Client: The target is an M23 family peptidase from Flavobacterium: MGTKKILYIIGGIAITYLFMSTGKAFAKIVNGQKIRGLDGWGSGAFGASRSGGSRKHSGVDVIAAPGQPVLAPFSGTIKRVAMPYADDFSYKGFVIENDTYEAKIFYALLTVPVGSTVVAGAPVATAQNIAAKYGSTMNNHVHFEVRSKSTGALIDPTNLFG

The starting design is an 83-residue minibinder: MEYEVDDLDEAIELMNSLRKKLGRPPKDKFTIQKRGNKIYMAVMDESENGGPYNVLELTKDPKTGKYKAKFYAGVEIREKYDP

Structure prediction before any mutation:
Amino acid sequence: MGTKKILYIIGGIAITYLFMSTGKAFAKIVNGQKIRGLDGWGSGAFGASRSGGSRKHSGVDVIAAPGQPVLAPFSGTIKRVAMPYADDFSYKGFVIENDTYEAKIFYALLTVPVGSTVVAGAPVATAQNIAAKYGSTMNNHVHFEVRSKSTGALIDPTNLFG
Amino acid sequence: MEYEVDDLDEAIELMNSLRKKLGRPPKDKFTIQKRGNKIYMAVMDESENGGPYNVLELTKDPKTGKYKAKFYAGVEIREKYDP
């Protein structure tokens, strides 16, 4: 579905490229993207129960093998490194933003410098082995969460990937 | 940015030199973590809103016995995150 694409090259001067838009805000962050389902440690779905029900999952978990390229969810700027565990800095991530969104991706090691401007879908990191921290009953994944900058609210991104 | 230091005392001096370049006061107490062949040294008391914390990552070079030091100037840290 999405906008029909028609490409014409007229005289080699003007190339009109209408990308088939699905109406989706985000590019996939992993090739072959699948949301982490229920495993021995919980569900990767947005809003899934955490901490015995006292918290809800603030994003989605995307299945990713250790070393797998992690891609920019939108065109933007790498804002800072993240370290999602204050007691274990060996697990990292990053913050990426544009004028509309601020996204945080955990369990990924940047392959581009902080401050880089990147295009949607560009490889920007490699996935870590988070299952090594929790055990083999956890499927390896990266965590993706995103906020609207205008409202400050978390967005459920589940159906917003292109 | 990567640097080289001989030991933890030099790492403290490096951290405070880099903090000075960022306009930050020196510190004499740091959070230390050891993970395999890496040591992390962090200042974690400067902001509650996800940065700008400072972390120095030290990796021992087995050939020289010295440490490669990688500085993270504005790190977002979470107290706890369960996947």
């Amino acid at each position: 579905m999405g906008t029909k694409k028609i490409l014409y090259i007229i005289g080699g001067i003007a190339i009109t490229y209408l990308f088939m838009s699905t109406g989706k805000a985000f590019a996939k962050i992993v090739n072959g993207q699948k949301i982490r389902g229920l495993d021995g440690w919980g569900s990767g779905a947005f809003g899934a129960s955490r901490s015995g029900g006292s918290r809800k999952h603030s994003g989605v978990d995307v299945i990713a093998a250790p070393g797998q390229p992690v891609l920019a969810p939108f065109s933007g700027t790498i804002k800072r490194v993240a370290m999602p565990y204050a007691d274990d800095f060996s697990y990292k991530g990053f913050v990426i933003e544009n004028d509309t969104y601020e996204a945080k991706i955990f369990y990924a090691l940047l392959t581009v410098p902080v401050g880089s401007t990147v295009v949607a879908g560009a490889p920007v990191a490699t996935a870590q082995n988070i299952a090594a921290k929790y055990g083999s009953t956890m499927n390896n994944h990266v965590h993706f969460e995103v906020r609207s900058k205008s409202t400050g609210a978390l967005i459920d991104p589940t159906n917003l990937f292109g | 940015m990567e640097y080289e230091v001989d030991d933890l005392d030099e790492a403290i001096e490096l951290m405070n030199s880099l903090r000075k370049k960022l306009g930050r006061p020196p510190k004499d107490k740091f959070t230390i973590q050891k993970r395999g062949n890496k040591i992390y040294m962090a200042v974690m008391d400067e902001s509650e809103n996800g940065g700008p914390y400072n972390v120095l990552e030290l990796t021992k070079d087995p050939k020289t016995g010295k440490y490669k030091a990688k500085f993270y100037a504005g790190v977002e840290i979470r107290e706890k995150y369960d996947p």

Where does it sit?

Consultant: Its strands cover the target's R80 to K92 stretch, and its tail reaches the target's F106, H143 and R50. Every structure and binding effect here is computed, not measured.

Client: Binder Q33 hydrogen-bonds to the target's A86 and F89 backbone and touches D87 and F89. Does Q33E hold on as well?

Consultant: No, it is predicted to hold far less well. No reliable pose emerges. Glutamate cannot donate hydrogen bonds, and the target's D87 and D88 may repel it.

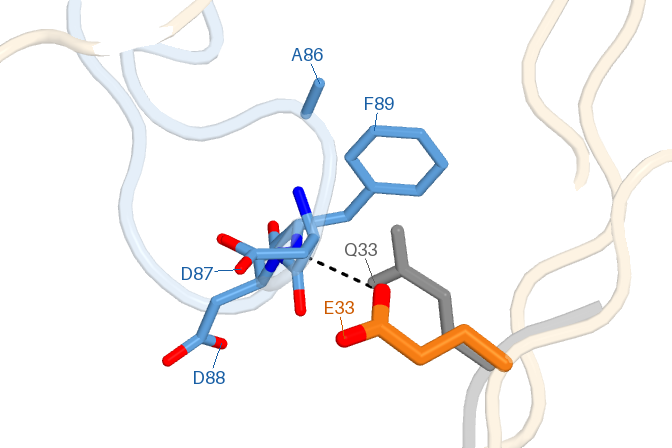
Q33E near target A86, D87, D88 and F89, with the old side chain gray, the new orange and target residues blue. These views use one predicted model apiece and draw its polar contacts as dashes; only those that persist from model to model count as bonds in the text.

Client: Binder Y40 rests on target F89 and S90 and hydrogen-bonds to K92. Is Y40M a downgrade?

Consultant: Yes, a large predicted downgrade. Its placement is uncertain, but losing both ring and hydroxyl is a plausible cause.

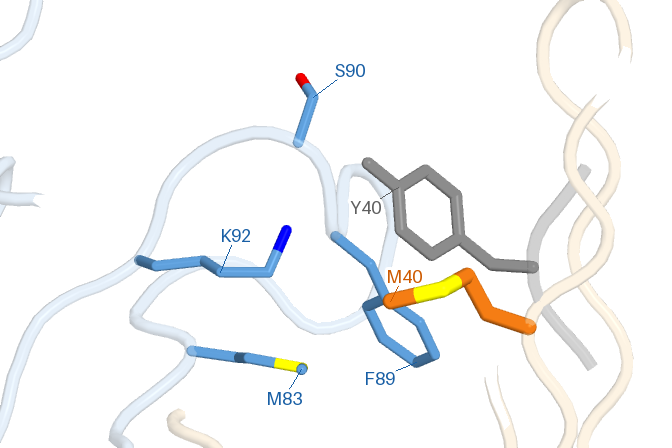
Y40M near target F89, S90 and K92.

Client: Would Q33K, replacing that backbone-binding glutamine, be stronger or weaker?

Consultant: Weaker, the prediction suggests. Lysine only grazes target A86, and binder Y40 loses its bond to target K92. An amine apparently cannot stand in for the amide.

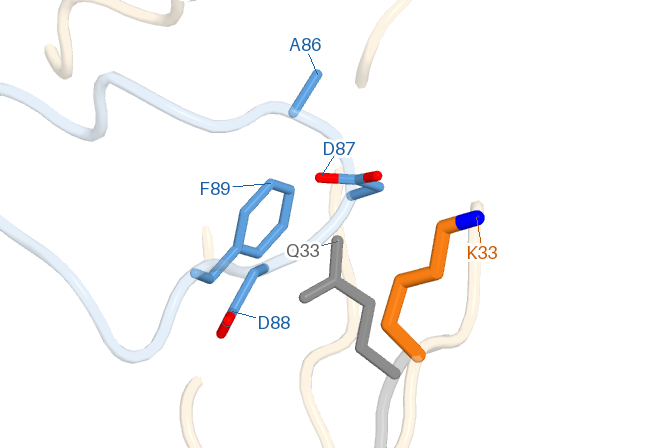
Q33K near target A86, D87 and F89.

Client: Binder R78 pairs with the backbone of target M83 and A86, touches P84 and F106, and salt-bridges E145. Does R78N hold on as well?

Consultant: Yes, about as well in the prediction, so the start stays best. Backbone pairing and packing survive. Losing the salt bridge may be offset by removing a positive charge near target K104.

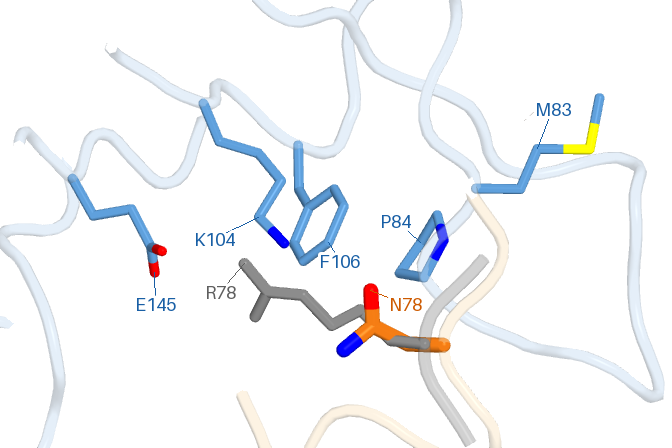
R78N near target P84, K104, F106 and E145.

Client: Binder R35 bonds to the target's D87 backbone, salt-bridges D88 and touches S90; binder I77 touches target A86 and F89. Is R35K with I77Y a downgrade?

Consultant: No, a predicted lateral move, and not kept. Lysine retains the D87 bond without the salt bridge, while tyrosine touches only A86. Binder P52 now meets F89, perhaps compensating.

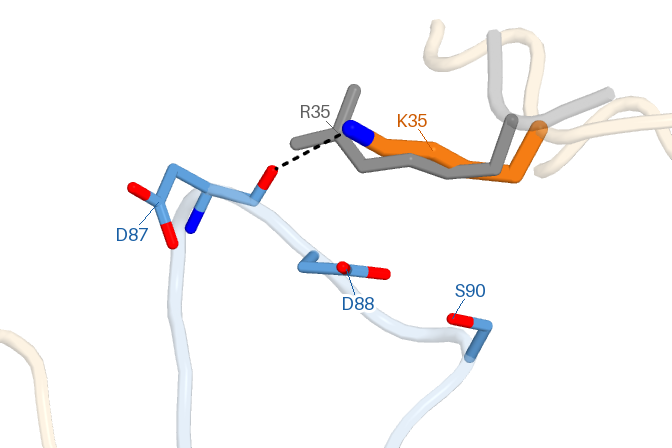
R35K near target D87, D88 and S90.

Client: Binder Y72 lies against target V81, M83 and K92. Is Y72V stronger or weaker?

Consultant: Far weaker, by prediction, with no dependable pose. Valine is probably too short to cover this patch.

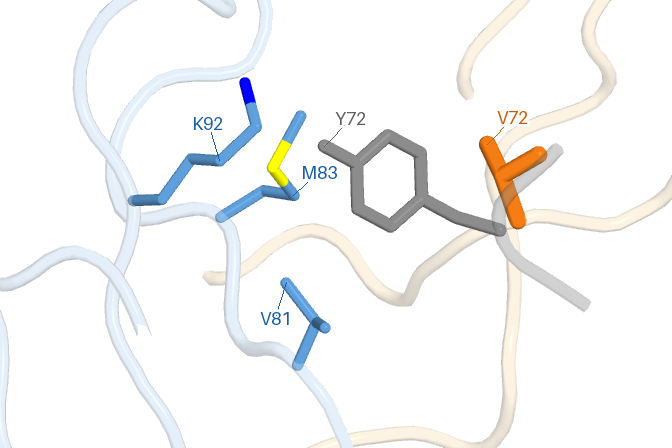
Y72V near target V81, M83 and K92.

Client: Does Y72L, at the same patch, hold on as well as the start?

Consultant: No, its predicted hold is weaker. Leucine just brushes target V81 and M83, suggesting that hydrophobicity without the ring's reach is insufficient.

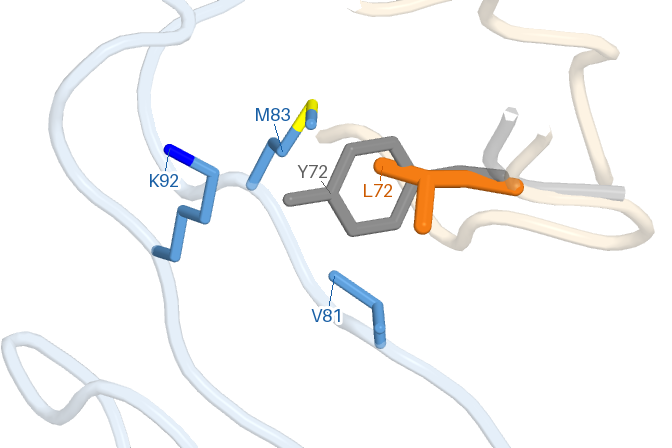
Y72L near target V81, M83 and K92.

Client: Is R35Q, replacing the arginine that salt-bridges target D88, a downgrade?

Consultant: No, a predicted upgrade, making it the best design so far. Glutamine keeps the bond to the target's D87 backbone and the packing against D88 and S90. The salt bridge looks dispensable, though the contacts don't explain the gain.

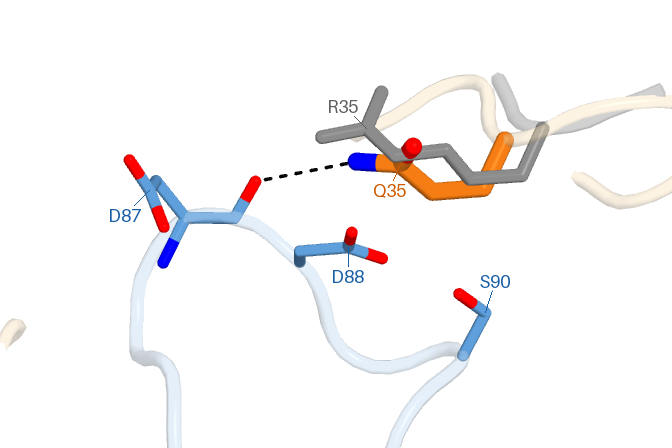
R35Q near target D87, D88 and S90.

Client: On that design, binder Q33 still bonds to target A86 and F89. Is Q33V stronger or weaker?

Consultant: Much weaker, as modelled. Valine skims the loop, and binder Q35 loses its bond to the target's D87 backbone. A short nonpolar side chain probably leaves this loop unanchored.

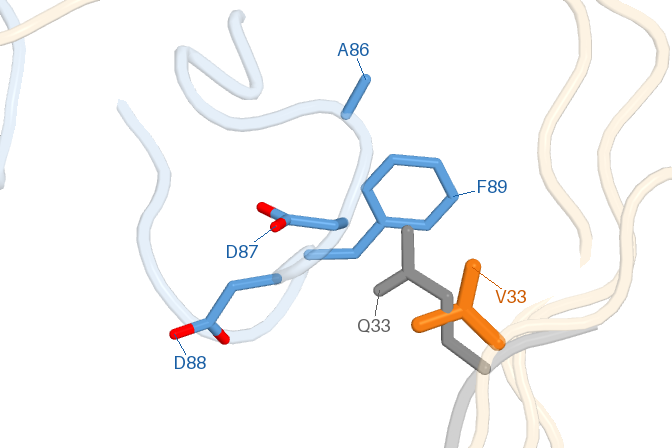
Q33V near target A86, D87 and F89.

Client: Binder Q35 bonds to target D87. Binder E76 pairs with the target's V81 and M83 backbone, touches R80, A82 and V95, and salt-bridges K104. Does Q35Y with E76H hold on as well?

Consultant: No, less well in the prediction. The bonds to the target backbone persist, but histidine trades the K104 salt bridge for a hydrogen bond. Lost charge pairing may matter, though either substitution could be responsible.

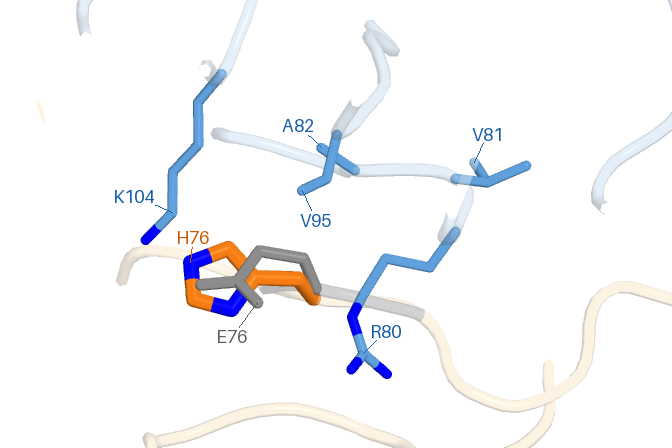
E76H near target R80, V81 and K104.

Client: Binder D82 touches target R50 and bonds to the S51 backbone. Is D82G a downgrade?

Consultant: No, it is predicted to be essentially level, and is not kept. Glycine's backbone bonds to target R55 instead, so the aspartate seems to add little.

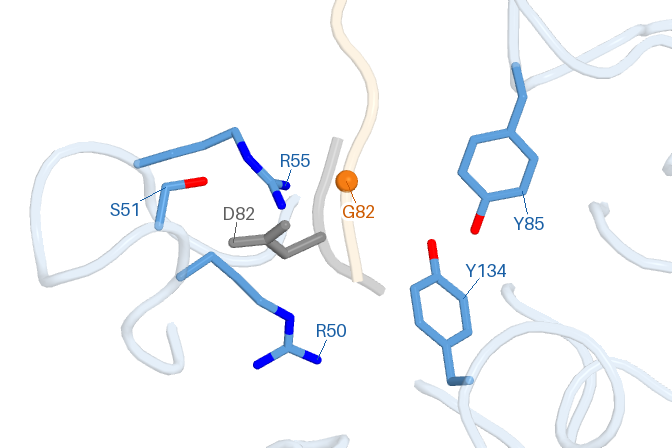
D82G near target R50, S51 and R55.

Client: In the best design so far, binder Y81 only brushes target residues such as H57, Y107 and H143. Is Y81H stronger or weaker?

Consultant: Stronger, by prediction, and it carries forward. Histidine nestles against target P84, F106 and H143, bonding to H143 and pairing backbones with P84. Binder E79 also pairs with target A86. The smaller ring may seat the tail better.

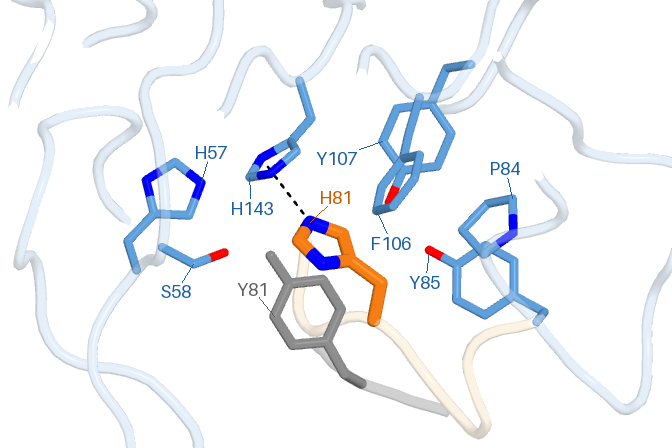
Y81H near target H57, P84, F106 and H143.

Client: Does H81L, in that spot by target P84, F106 and H143, hold on as well?

Consultant: No, its modelled hold is far poorer. Leucine loses those contacts, merely grazing target R55, Y85 and Y134, and binder E79 loses its pairing. Its branched shape may fit badly.

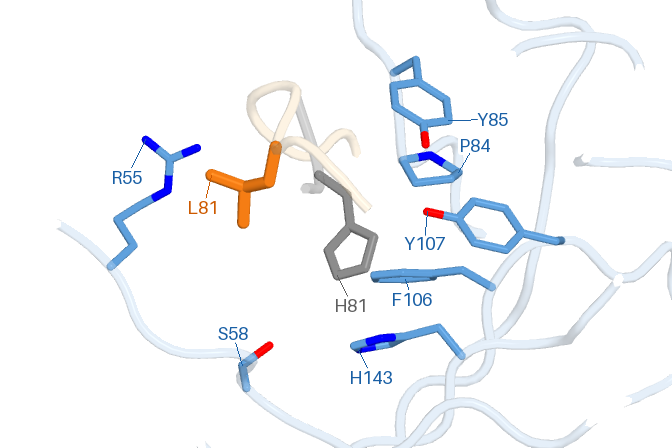
H81L near target R55, P84, F106 and H143.

Client: Binder V55 touches target M83 and F89, and binder I77 touches target A86 and F89. Is V55I with I77V a downgrade?

Consultant: No, a predicted upgrade, and both join the best design so far. Their partners are unchanged, while binder E76 gains a salt bridge to target R80. Redistributing bulk around F89 may improve the fit, but neither substitution can be credited alone.

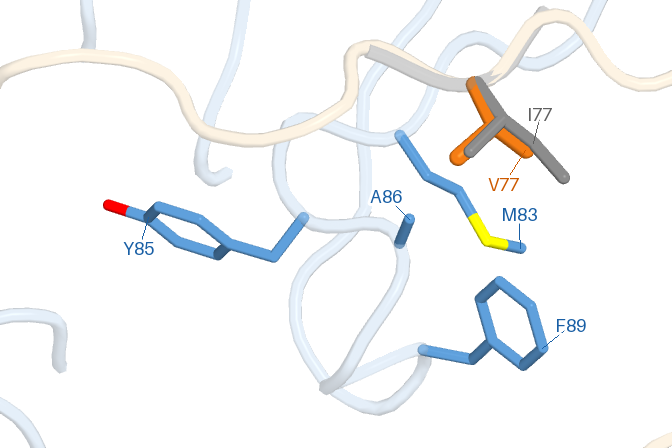
I77V near target M83, A86 and F89.

Client: Would Q33F, placing a ring where glutamine bonds to the target backbone, be stronger or weaker?

Consultant: Far weaker, the prediction says. Phenylalanine touches only target F89, and binder Y40 loses its contacts with target S90 and K92. Packing apparently cannot replace the hydrogen bonds.

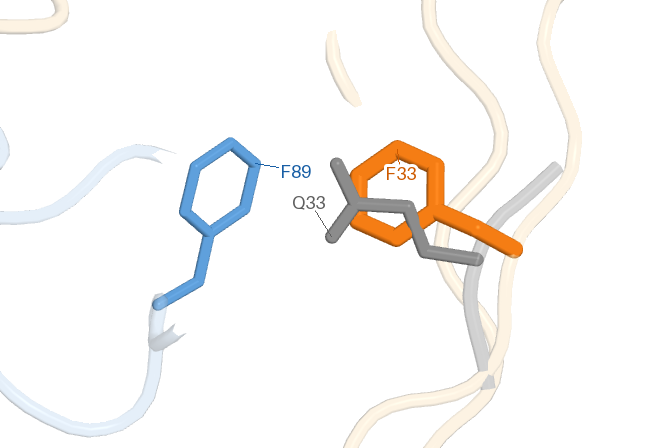
Q33F near target F89, with the old binder laid onto the new pose.

Client: And does Q33R hold on as well at target A86 and F89?

Consultant: No, it is expected to hold less well. Arginine keeps the packing and the A86 bond but misses the F89 backbone, so it seems only a partial mimic of glutamine.

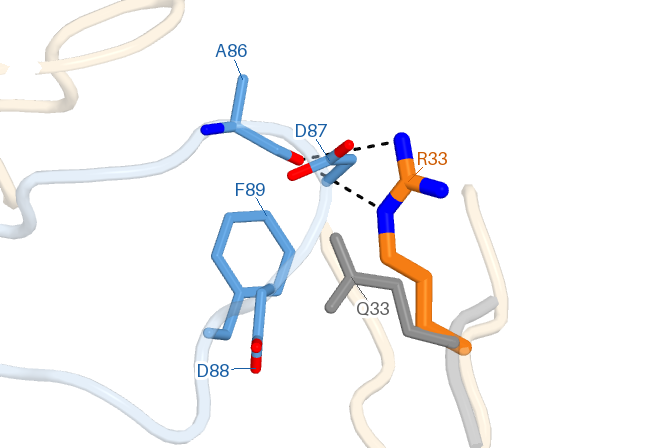
Q33R near target A86, D87 and F89.

Client: Binder H81 hydrogen-bonds to target H143. Is H81M a downgrade?

Consultant: No, a lateral move as computed, so histidine stays. Methionine pairs backbones with target P84 and lies against P84, Y85, F106 and H143. Fitting this spot probably matters more than the H143 bond, and flexible methionine manages where leucine does not.

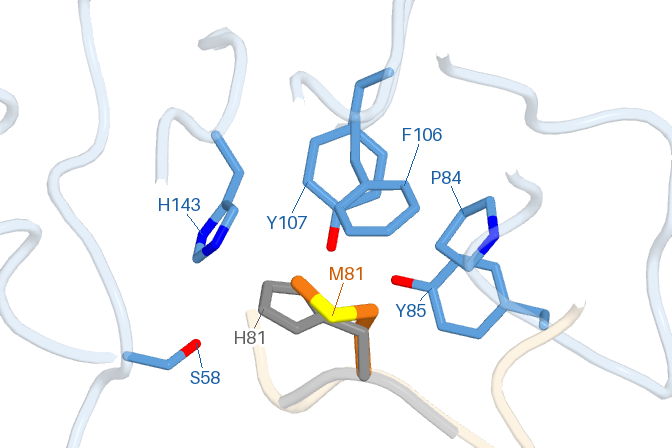
H81M near target P84, Y85, F106 and H143.

Client: Binder Q33 bonds to the target's loop backbone, and binder R78 salt-bridges target E145. Is Q33M with R78L stronger or weaker?

Consultant: Far weaker in the prediction. Methionine touches target D87 and F89 without hydrogen bonds; leucine keeps the backbone pairing but loses the salt bridge. The other variants at these positions point toward Q33M, though this design doesn't isolate it.

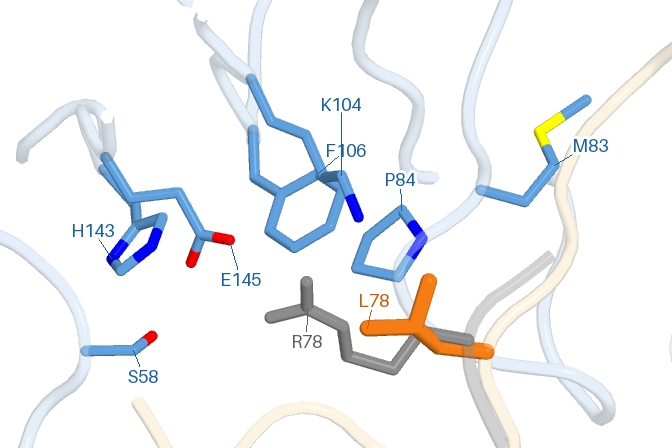
R78L near target M83, P84, F106 and E145.

Client: Which design is best overall?

Consultant: The one with R35Q, V55I, I77V and Y81H, predicted to bind far better than the start, with a confidently modelled interface: MEYEVDDLDEAIELMNSLRKKLGRPPKDKFTIQKQGNKIYMAVMDESENGGPYNILELTKDPKTGKYKAKFYAGVEVREKHDP

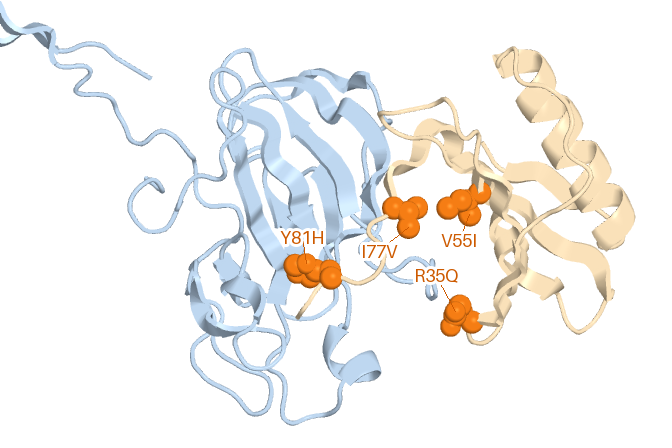
The whole final complex, target pale blue and binder pale orange, with side chains that differ from the start as orange spheres.

Client: So what does this target want from a binder?

Consultant: The predictions favor hydrogen bonds to its exposed backbone, with close packing around its M83 and F89. On the binder, that means glutamine at 33 and 35, tyrosine at 40 and 72, and isoleucine at 55 together with valine at 77. Binder positions 76, 78, 79 and 81 pair backbone to backbone with the target. Glutamate at 76 appears to suit the target's R80 and K104, and histidine or methionine at 81 fits against its P84, F106 and H143.

The binder's salt bridges at 35, 78 and 82 look individually dispensable. The predictions argue against methionine at 40, smaller aliphatic residues at 72, leucine at 81 and, most consistently, replacing Q33.